Scientist: The binder covers a largely hydrophobic surface on a Roadblock/LAMTOR2 domain-containing protein, taking in helices, a loop and an exposed strand edge.

The target is: MPRGRKRRVKTMNVKKLTNATKILKEDLGEALIATDIWATQDGQSIVGINTQPQACALFNRITNYLAEALKASGFPELGRYYFIDLAENHMVVIIPLGTYQWGILLDTTKMQLGLLLNVVLPNALTAFTEAAAE

The starting minibinder is: DELIEALKKVLKKAKKARKKGKKKGEVIIVIVTAPKSEKERKRKEKILREILEYAKKKKKESGGKVRIVIPVYLGGKINKELFDEFIDFIAQ

The predicted pose of the binder on its target:
Amino acid sequence: MPRGRKRRVKTMNVKKLTNATKILKEDLGEALIATDIWATQDGQSIVGINTQPQACALFNRITNYLAEALKASGFPELGRYYFIDLAENHMVVIIPLGTYQWGILLDTTKMQLGLLLNVVLPNALTAFTEAAAE
Amino acid sequence: DELIEALKKVLKKAKKARKKGKKKGEVIIVIVTAPKSEKERKRKEKILREILEYAKKKKKESGGKVRIVIPVYLGGKINKELFDEFIDFIAQ
């Protein structure tokens, strides 16, 4: 058993998930306030920048509520993103991807929504999907 | 509780508009909290308009792959015209 390593848990793509958050930070710069990737099962943060554990639990529950309401109403499943506009020019974007979810807290005064929708989120989704597939 | 009730209201209207056996698509939900000022309300409406236009563009680019954008207002006054634009898009 090597000393000084965490190896007991089935470590999966933590390195790739960490890299995905770094790409997100590069794309958003000062607009990124906080981000976490968490496990859908329990809402526990796996990686992040300026992590917000209580927020992870909250949004994990919100994702469940949204998904259940859509199903009960006969709609297609929740898509790749949903958005929560907050006070004081904050916005949360949630990317629910099966076993993981990625929450992103933004300052909307420091970025353009068009850039977010057409560049930042597609890049993030690509990185997230690749990390989750392995 | 407020989120769930607001979501149920908008889904009821969207389901009514959407029936006809449309193809499956991607659902995007945008949750908007109550604005504290007229300036904040205008900003929130601008965000909703930009997301709607994004979805329209992606539907056009995808050759008809349907995206459903559902606005959920958590309090505050609903912009009826903007809400109707979302419902019309869902109906397509």

Colleague: Its first helix lies against the target's Ile62 to Phe75, its first strand pairs with the target's edge around Phe83, and its second helix reaches the target's Leu113 and Leu117. All structures and binding outcomes here are computed, not measured.

Scientist: Each mutant edits the current lead, initially the starting binder. Say whether asparagine in place of Leu3, with leucine in place of Ile4, raises binding.

Colleague: It doesn't; predicted binding is flat. In the first helix, Asn3 loses contact with the target's Ile62, while Leu4 still rests on the target's Tyr65. That lost contact seems dispensable.

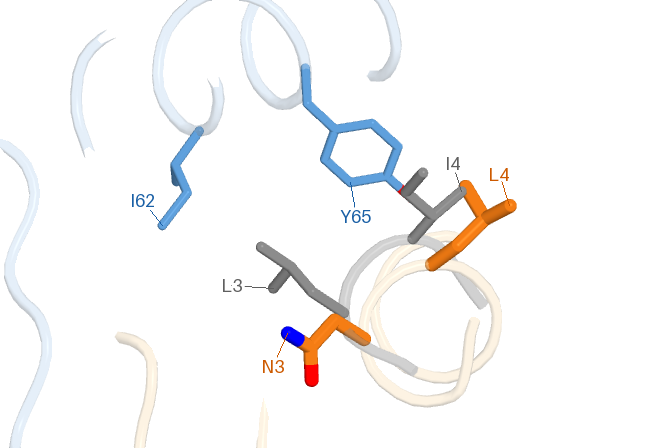
Asn3 and Leu4 near the target's Ile62 and Tyr65, with old side chains gray, new ones orange and target residues blue. In every panel, a dashed line is a polar contact in that particular model; some don't hold up in repeat predictions, and the text doesn't count them.

Scientist: With phenylalanine in place of Tyr54 and alanine in place of Ile68, is the binder a weaker or stronger partner?

Colleague: Apparently neither, by prediction. Phe54, in the second helix, keeps the target's Leu117 but loses Asn118. Ala68, in the second strand, no longer reaches the target's Phe75 and Pro76, though other binder residues still cover them.

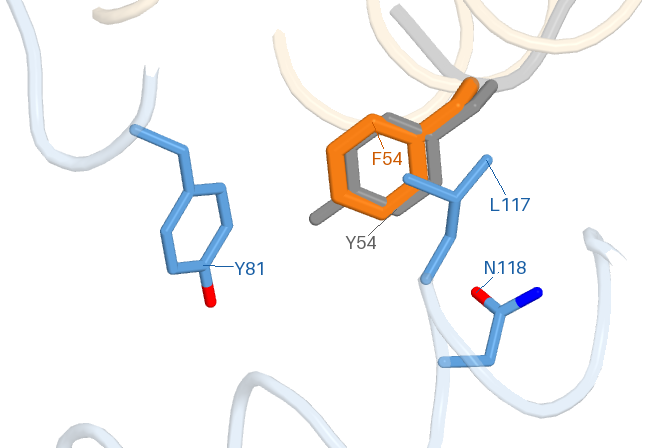
Phenylalanine in place of Tyr54, by the target's Leu117 and Asn118.

Scientist: What's the likely effect of leucine in place of Arg18 and glutamate in place of Ile70?

Colleague: Likely a large loss in predicted binding, with no reliable placement of the binder. Both original residues, one in a loop and one in the second strand, touch the target's Phe75. A charge beside that ring may be costly, but the edits aren't separated.

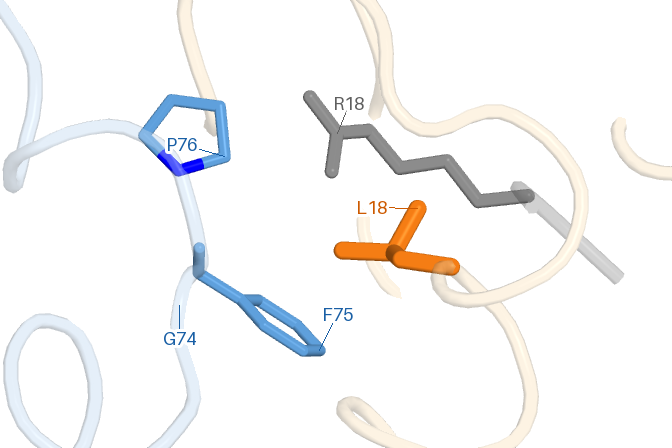
Leucine in place of Arg18, by the target's Phe75 and Pro76.

Scientist: Rate leucine in place of Ala6, with asparagine in place of Val27, for affinity.

Colleague: Strongly negative, the prediction says, and the docking becomes uncertain. Ala6 has no steady target contact. Val27, in the pairing strand, nestles against the target's Leu70 and Pro76, so burying a polar amide there is a plausible cause.

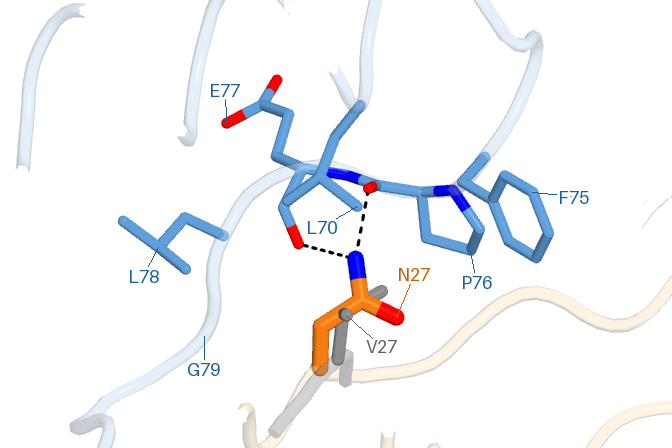
Asparagine in place of Val27, near the target's Leu70 and Pro76.

Scientist: Is tyrosine in place of Glu26, with alanine in place of Val27, likely to strengthen binding?

Colleague: No, it's predicted to be neutral. Tyr26 gives up the salt bridge to the target's Arg80 and lies against Glu77 and Gly79. Ala27 retains the packing and backbone pairing, suggesting a smaller nonpolar residue also fits.

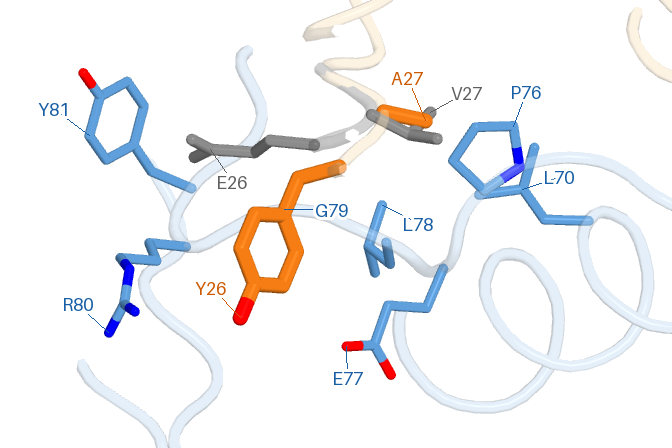
Tyr26 and Ala27 beside the target's Leu70, Pro76, Gly79 and Arg80.

Scientist: Does phenylalanine in place of Val32, with glutamate in place of Ala34, raise binding?

Colleague: It doesn't; computed binding holds level. Phe32 leans on the target's Asp85, which valine only grazes, but a ring offers a carboxylate little. Loop position 34 has no steady contact either way.

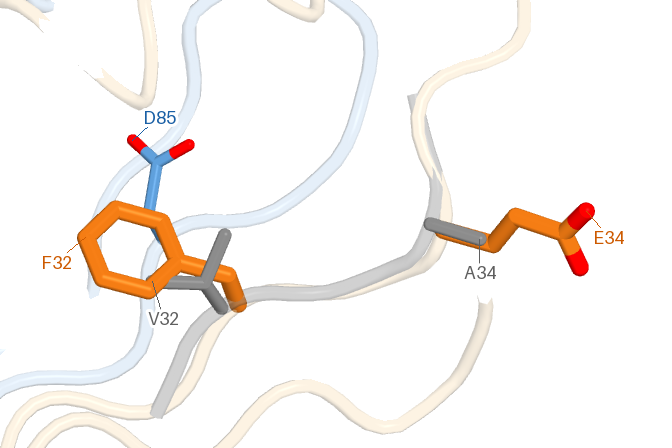
Phe32 and Glu34 near the target's Asp85.

Scientist: Does tryptophan in place of Val30, with glutamate in place of Arg67, make a weaker or stronger partner?

Colleague: Weaker, it appears from the prediction. Glu67 turns a like-charge encounter with the target's Arg80 into a salt bridge. Trp30 keeps the target's Phe83 and adds Met91, but the binder's Ile51 and Ile47 lose those same partners. The bulky ring may crowd out the second helix.

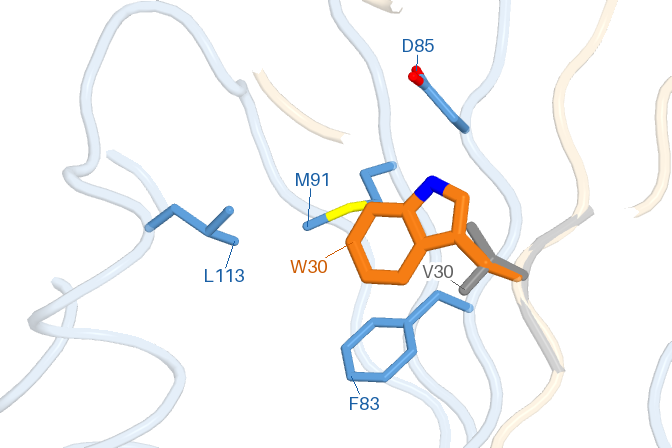
Tryptophan in place of Val30, by the target's Phe83 and Met91.

Scientist: What should we expect from tyrosine in place of Glu26 with asparagine in place of Arg43?

Colleague: Likely no real change in modelled binding. Salt bridges to the target's Arg80 and Asp85 both go, and Asn43, in the second helix, only brushes the target's Asn89. The binder's Glu40 gains a hydrogen bond to the target's Glu88 backbone. Neither bridge looks essential here.

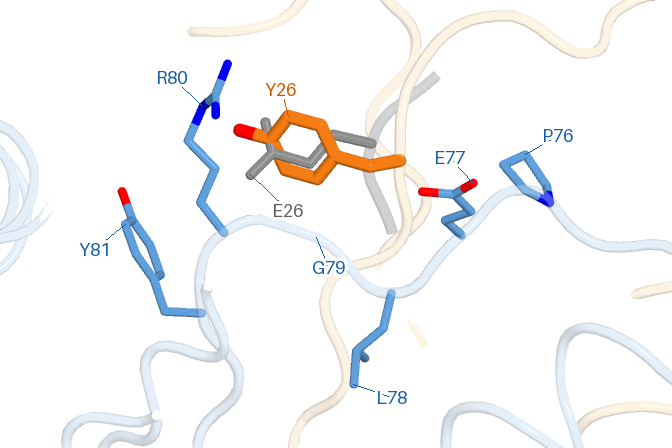
Tyrosine in place of Glu26, by the target's Gly79 and Arg80.

Scientist: Rate serine in place of Ile4 as positive, negative or null.

Colleague: Strongly positive for predicted affinity, and this mutant becomes the current lead. Isoleucine rests on the target's Tyr65, whereas serine makes no steady contact. The binder's Glu40 bonds to the target's Glu88 backbone, but it also does in the previous, neutral mutant. The contacts don't explain this gain.

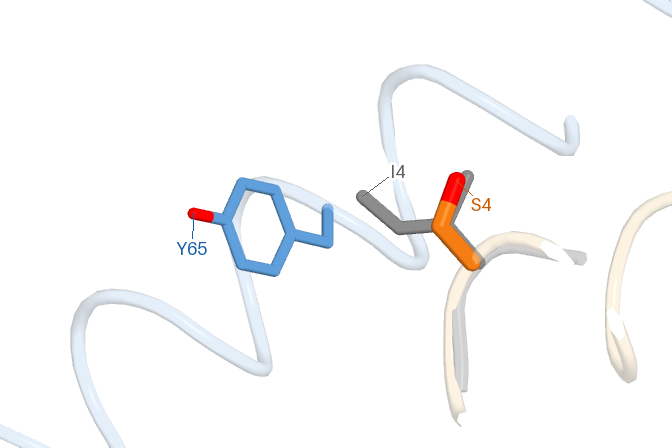
Serine in place of Ile4, by the target's Tyr65.

Scientist: Is threonine in place of Leu11, with histidine in place of Arg18, likely to strengthen binding?

Colleague: No, it's predicted to weaken it greatly. Thr11 hydrogen-bonds to the target's Ser73 but abandons Ala69 and Leu70. His18 loses the target's Pro76 and a bond to the Gly74 backbone. Both keep Phe75, yet thinner hydrophobic cover may be the cost. The binder's Thr33 also loses its bonds to the target's Asp85.

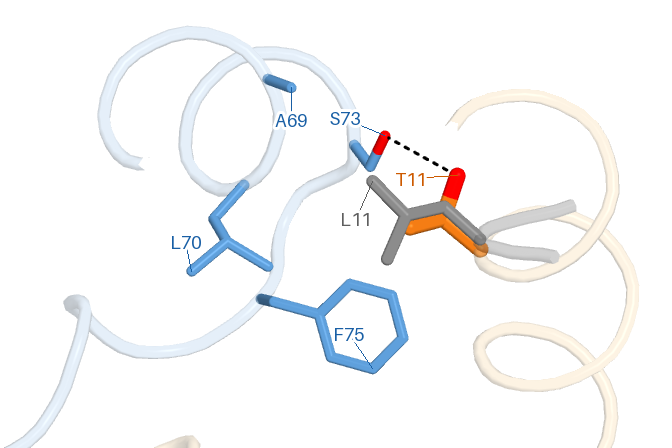
Threonine in place of Leu11, by the target's Ala69, Leu70, Ser73 and Phe75.

Scientist: Say whether aspartate in place of Glu26, with methionine in place of Lys57, raises binding.

Colleague: It doesn't; the prediction is flat. The shorter acid still pairs with the target's Arg80, and position 57 only skims the target's Asn118 with either side chain.

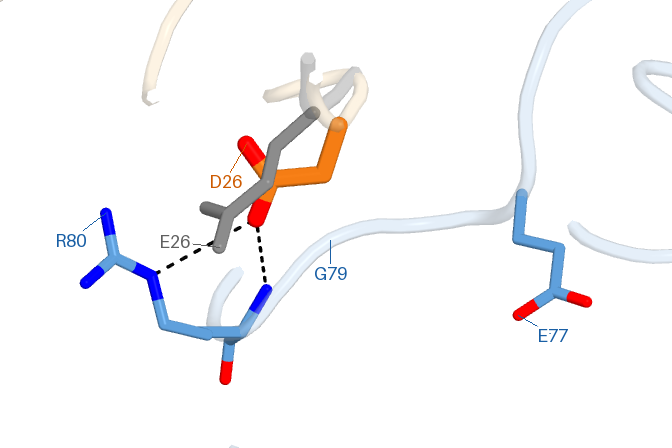
Aspartate in place of Glu26, by the target's Gly79 and Arg80.

Scientist: Is the mutant with aspartate in place of Glu40 weaker or stronger?

Colleague: Neither, as modelled. The shorter side chain, in the second helix, loses the hydrogen bond to the target's Glu88 backbone, so that bond seems to contribute little.

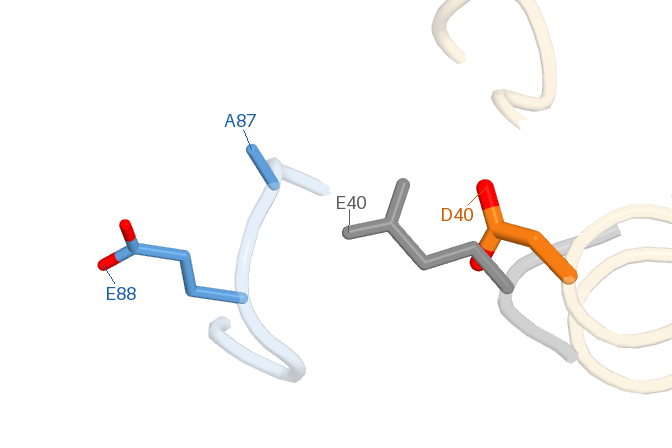
Aspartate in place of Glu40, by the target's Ala87 and Glu88.

Scientist: What's the likely effect of tyrosine in place of Lys15 and tryptophan in place of Lys36?

Colleague: A large predicted loss, leaving no trustworthy model of the complex. Lys15 lies along the target's Phe75, while loop residue Lys36 hardly reaches the target's Ala87. Either rigid ring might fit poorly where a flexible lysine sits.

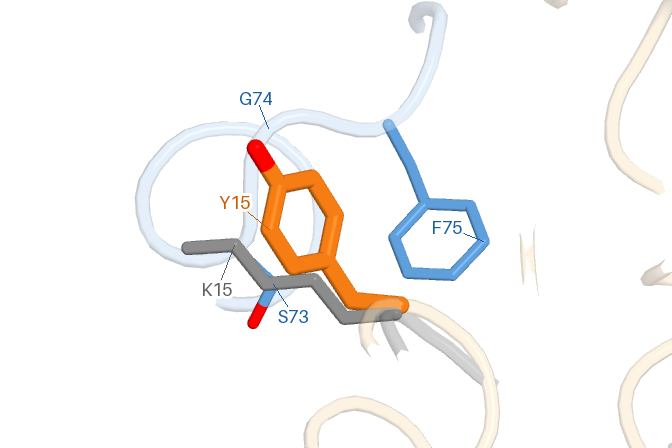
Tyrosine in place of Lys15, by the target's Ser73, Gly74 and Phe75.

Scientist: Rate methionine in place of Arg18, with methionine in place of Val66, for affinity.

Colleague: Positive, by prediction, so this is now the current lead. Met18 keeps the target's Phe75 but loses Gly74 and Pro76, and the binder's Lys15 gains a bond to the target's Ser73 backbone. Second-strand position 66 has no steady contact before or after. A flexible, uncharged chain may suit Phe75, though neither edit is isolated.

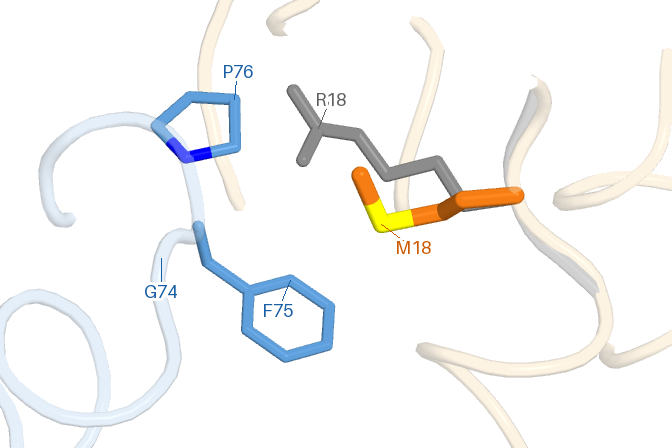
Methionine in place of Arg18, by the target's Gly74, Phe75 and Pro76.

Scientist: Is valine in place of Ile31, with asparagine in place of Arg43, likely to strengthen binding?

Colleague: No, it's expected to weaken it. Val31 preserves the strand pairing and contact with the target's Ile84. Asn43 keeps a bond to the target's Asn89 but loses Asp85 and the Leu86 backbone. Asn43 is tolerated in an earlier mutant, which casts some suspicion on the smaller valine.

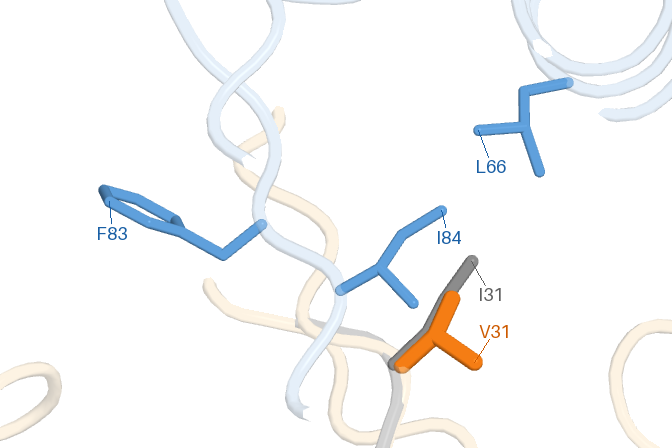
Valine in place of Ile31, by the target's Leu66, Phe83 and Ile84.

Scientist: Does arginine in place of Lys58, with isoleucine in place of Arg67, raise binding?

Colleague: It does in the prediction, giving a new current lead. Neither original residue has a steady contact, nor does Ile67. Arg58, in the second helix, settles against the target's Arg80 despite their like charges. The binder's Leu3 and Leu7 regain the target's Ile62 and Leu66, but the cause of the gain is unclear.

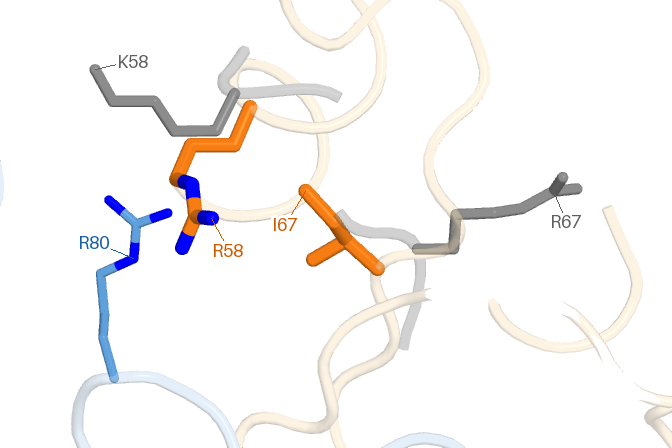
Arg58 and Ile67 near the target's Arg80.

Scientist: With valine in place of Ile31 and glutamine in place of Tyr54, is the partner weaker or stronger?

Colleague: Weaker, the prediction suggests. Gln54 keeps the target's Leu117 and adds a hydrogen bond to Asn118. Val31 holds its contacts, but the binder's Ile47 loses the target's Met91, as in the other Val31 mutant. Isoleucine may fill the interface better, though valine never appears alone.

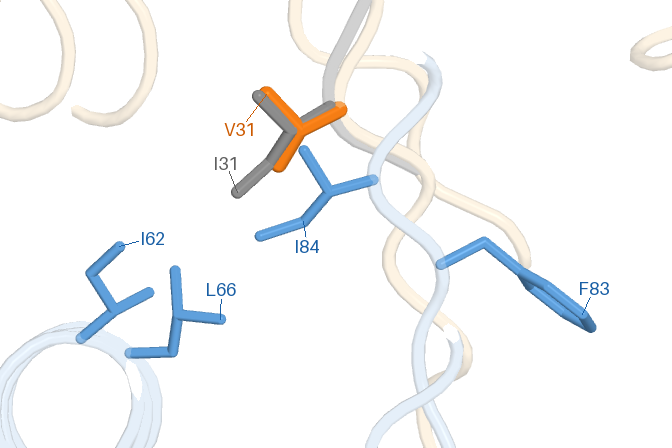
Valine in place of Ile31, by the target's Leu66, Phe83 and Ile84.

Scientist: Which design comes out best overall?

Colleague: The one carrying Ser4, Met18, Arg58, Met66 and Ile67, with a confidently modelled interface and far better predicted binding than the start. Here Ser4 does hydrogen-bond to the target's Tyr65, and Met66 touches the target's Pro76.

Its sequence is: DELSEALKKVLKKAKKAMKKGKKKGEVIIVIVTAPKSEKERKRKEKILREILEYAKKRKKESGGKMIIVIPVYLGGKINKELFDEFIDFIAQ

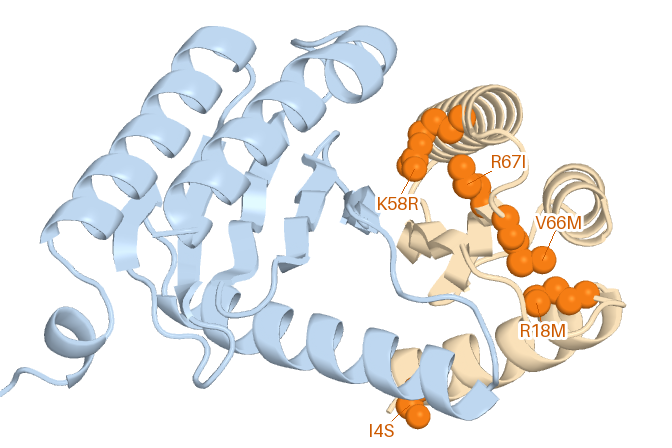
The final complex, with the target pale blue, the binder pale orange and the side chains that differ from the start as orange spheres.

Scientist: So what does this target want from a binder?

Colleague: The predictions favor a strand paired with its edge from Gly79 to Asp85, flanked by hydrophobic packing. On that binder strand, they favor valine or alanine at 27, a compact residue at 30 and probably isoleucine at 31. Around the target's Phe75, they favor the binder's Leu11, Lys15, Met18 and Ile70. The binder's Ile47, Ile51 and an aromatic at 54 cover the target's Met91, Phe83 and Leu117, and serine is preferred at binder position 4. The acids at 26 and 40 look negotiable. Although the evidence comes from paired edits, it argues against polar residues at 11, 27 or 70 and bulky rings at 15, 30 or 36.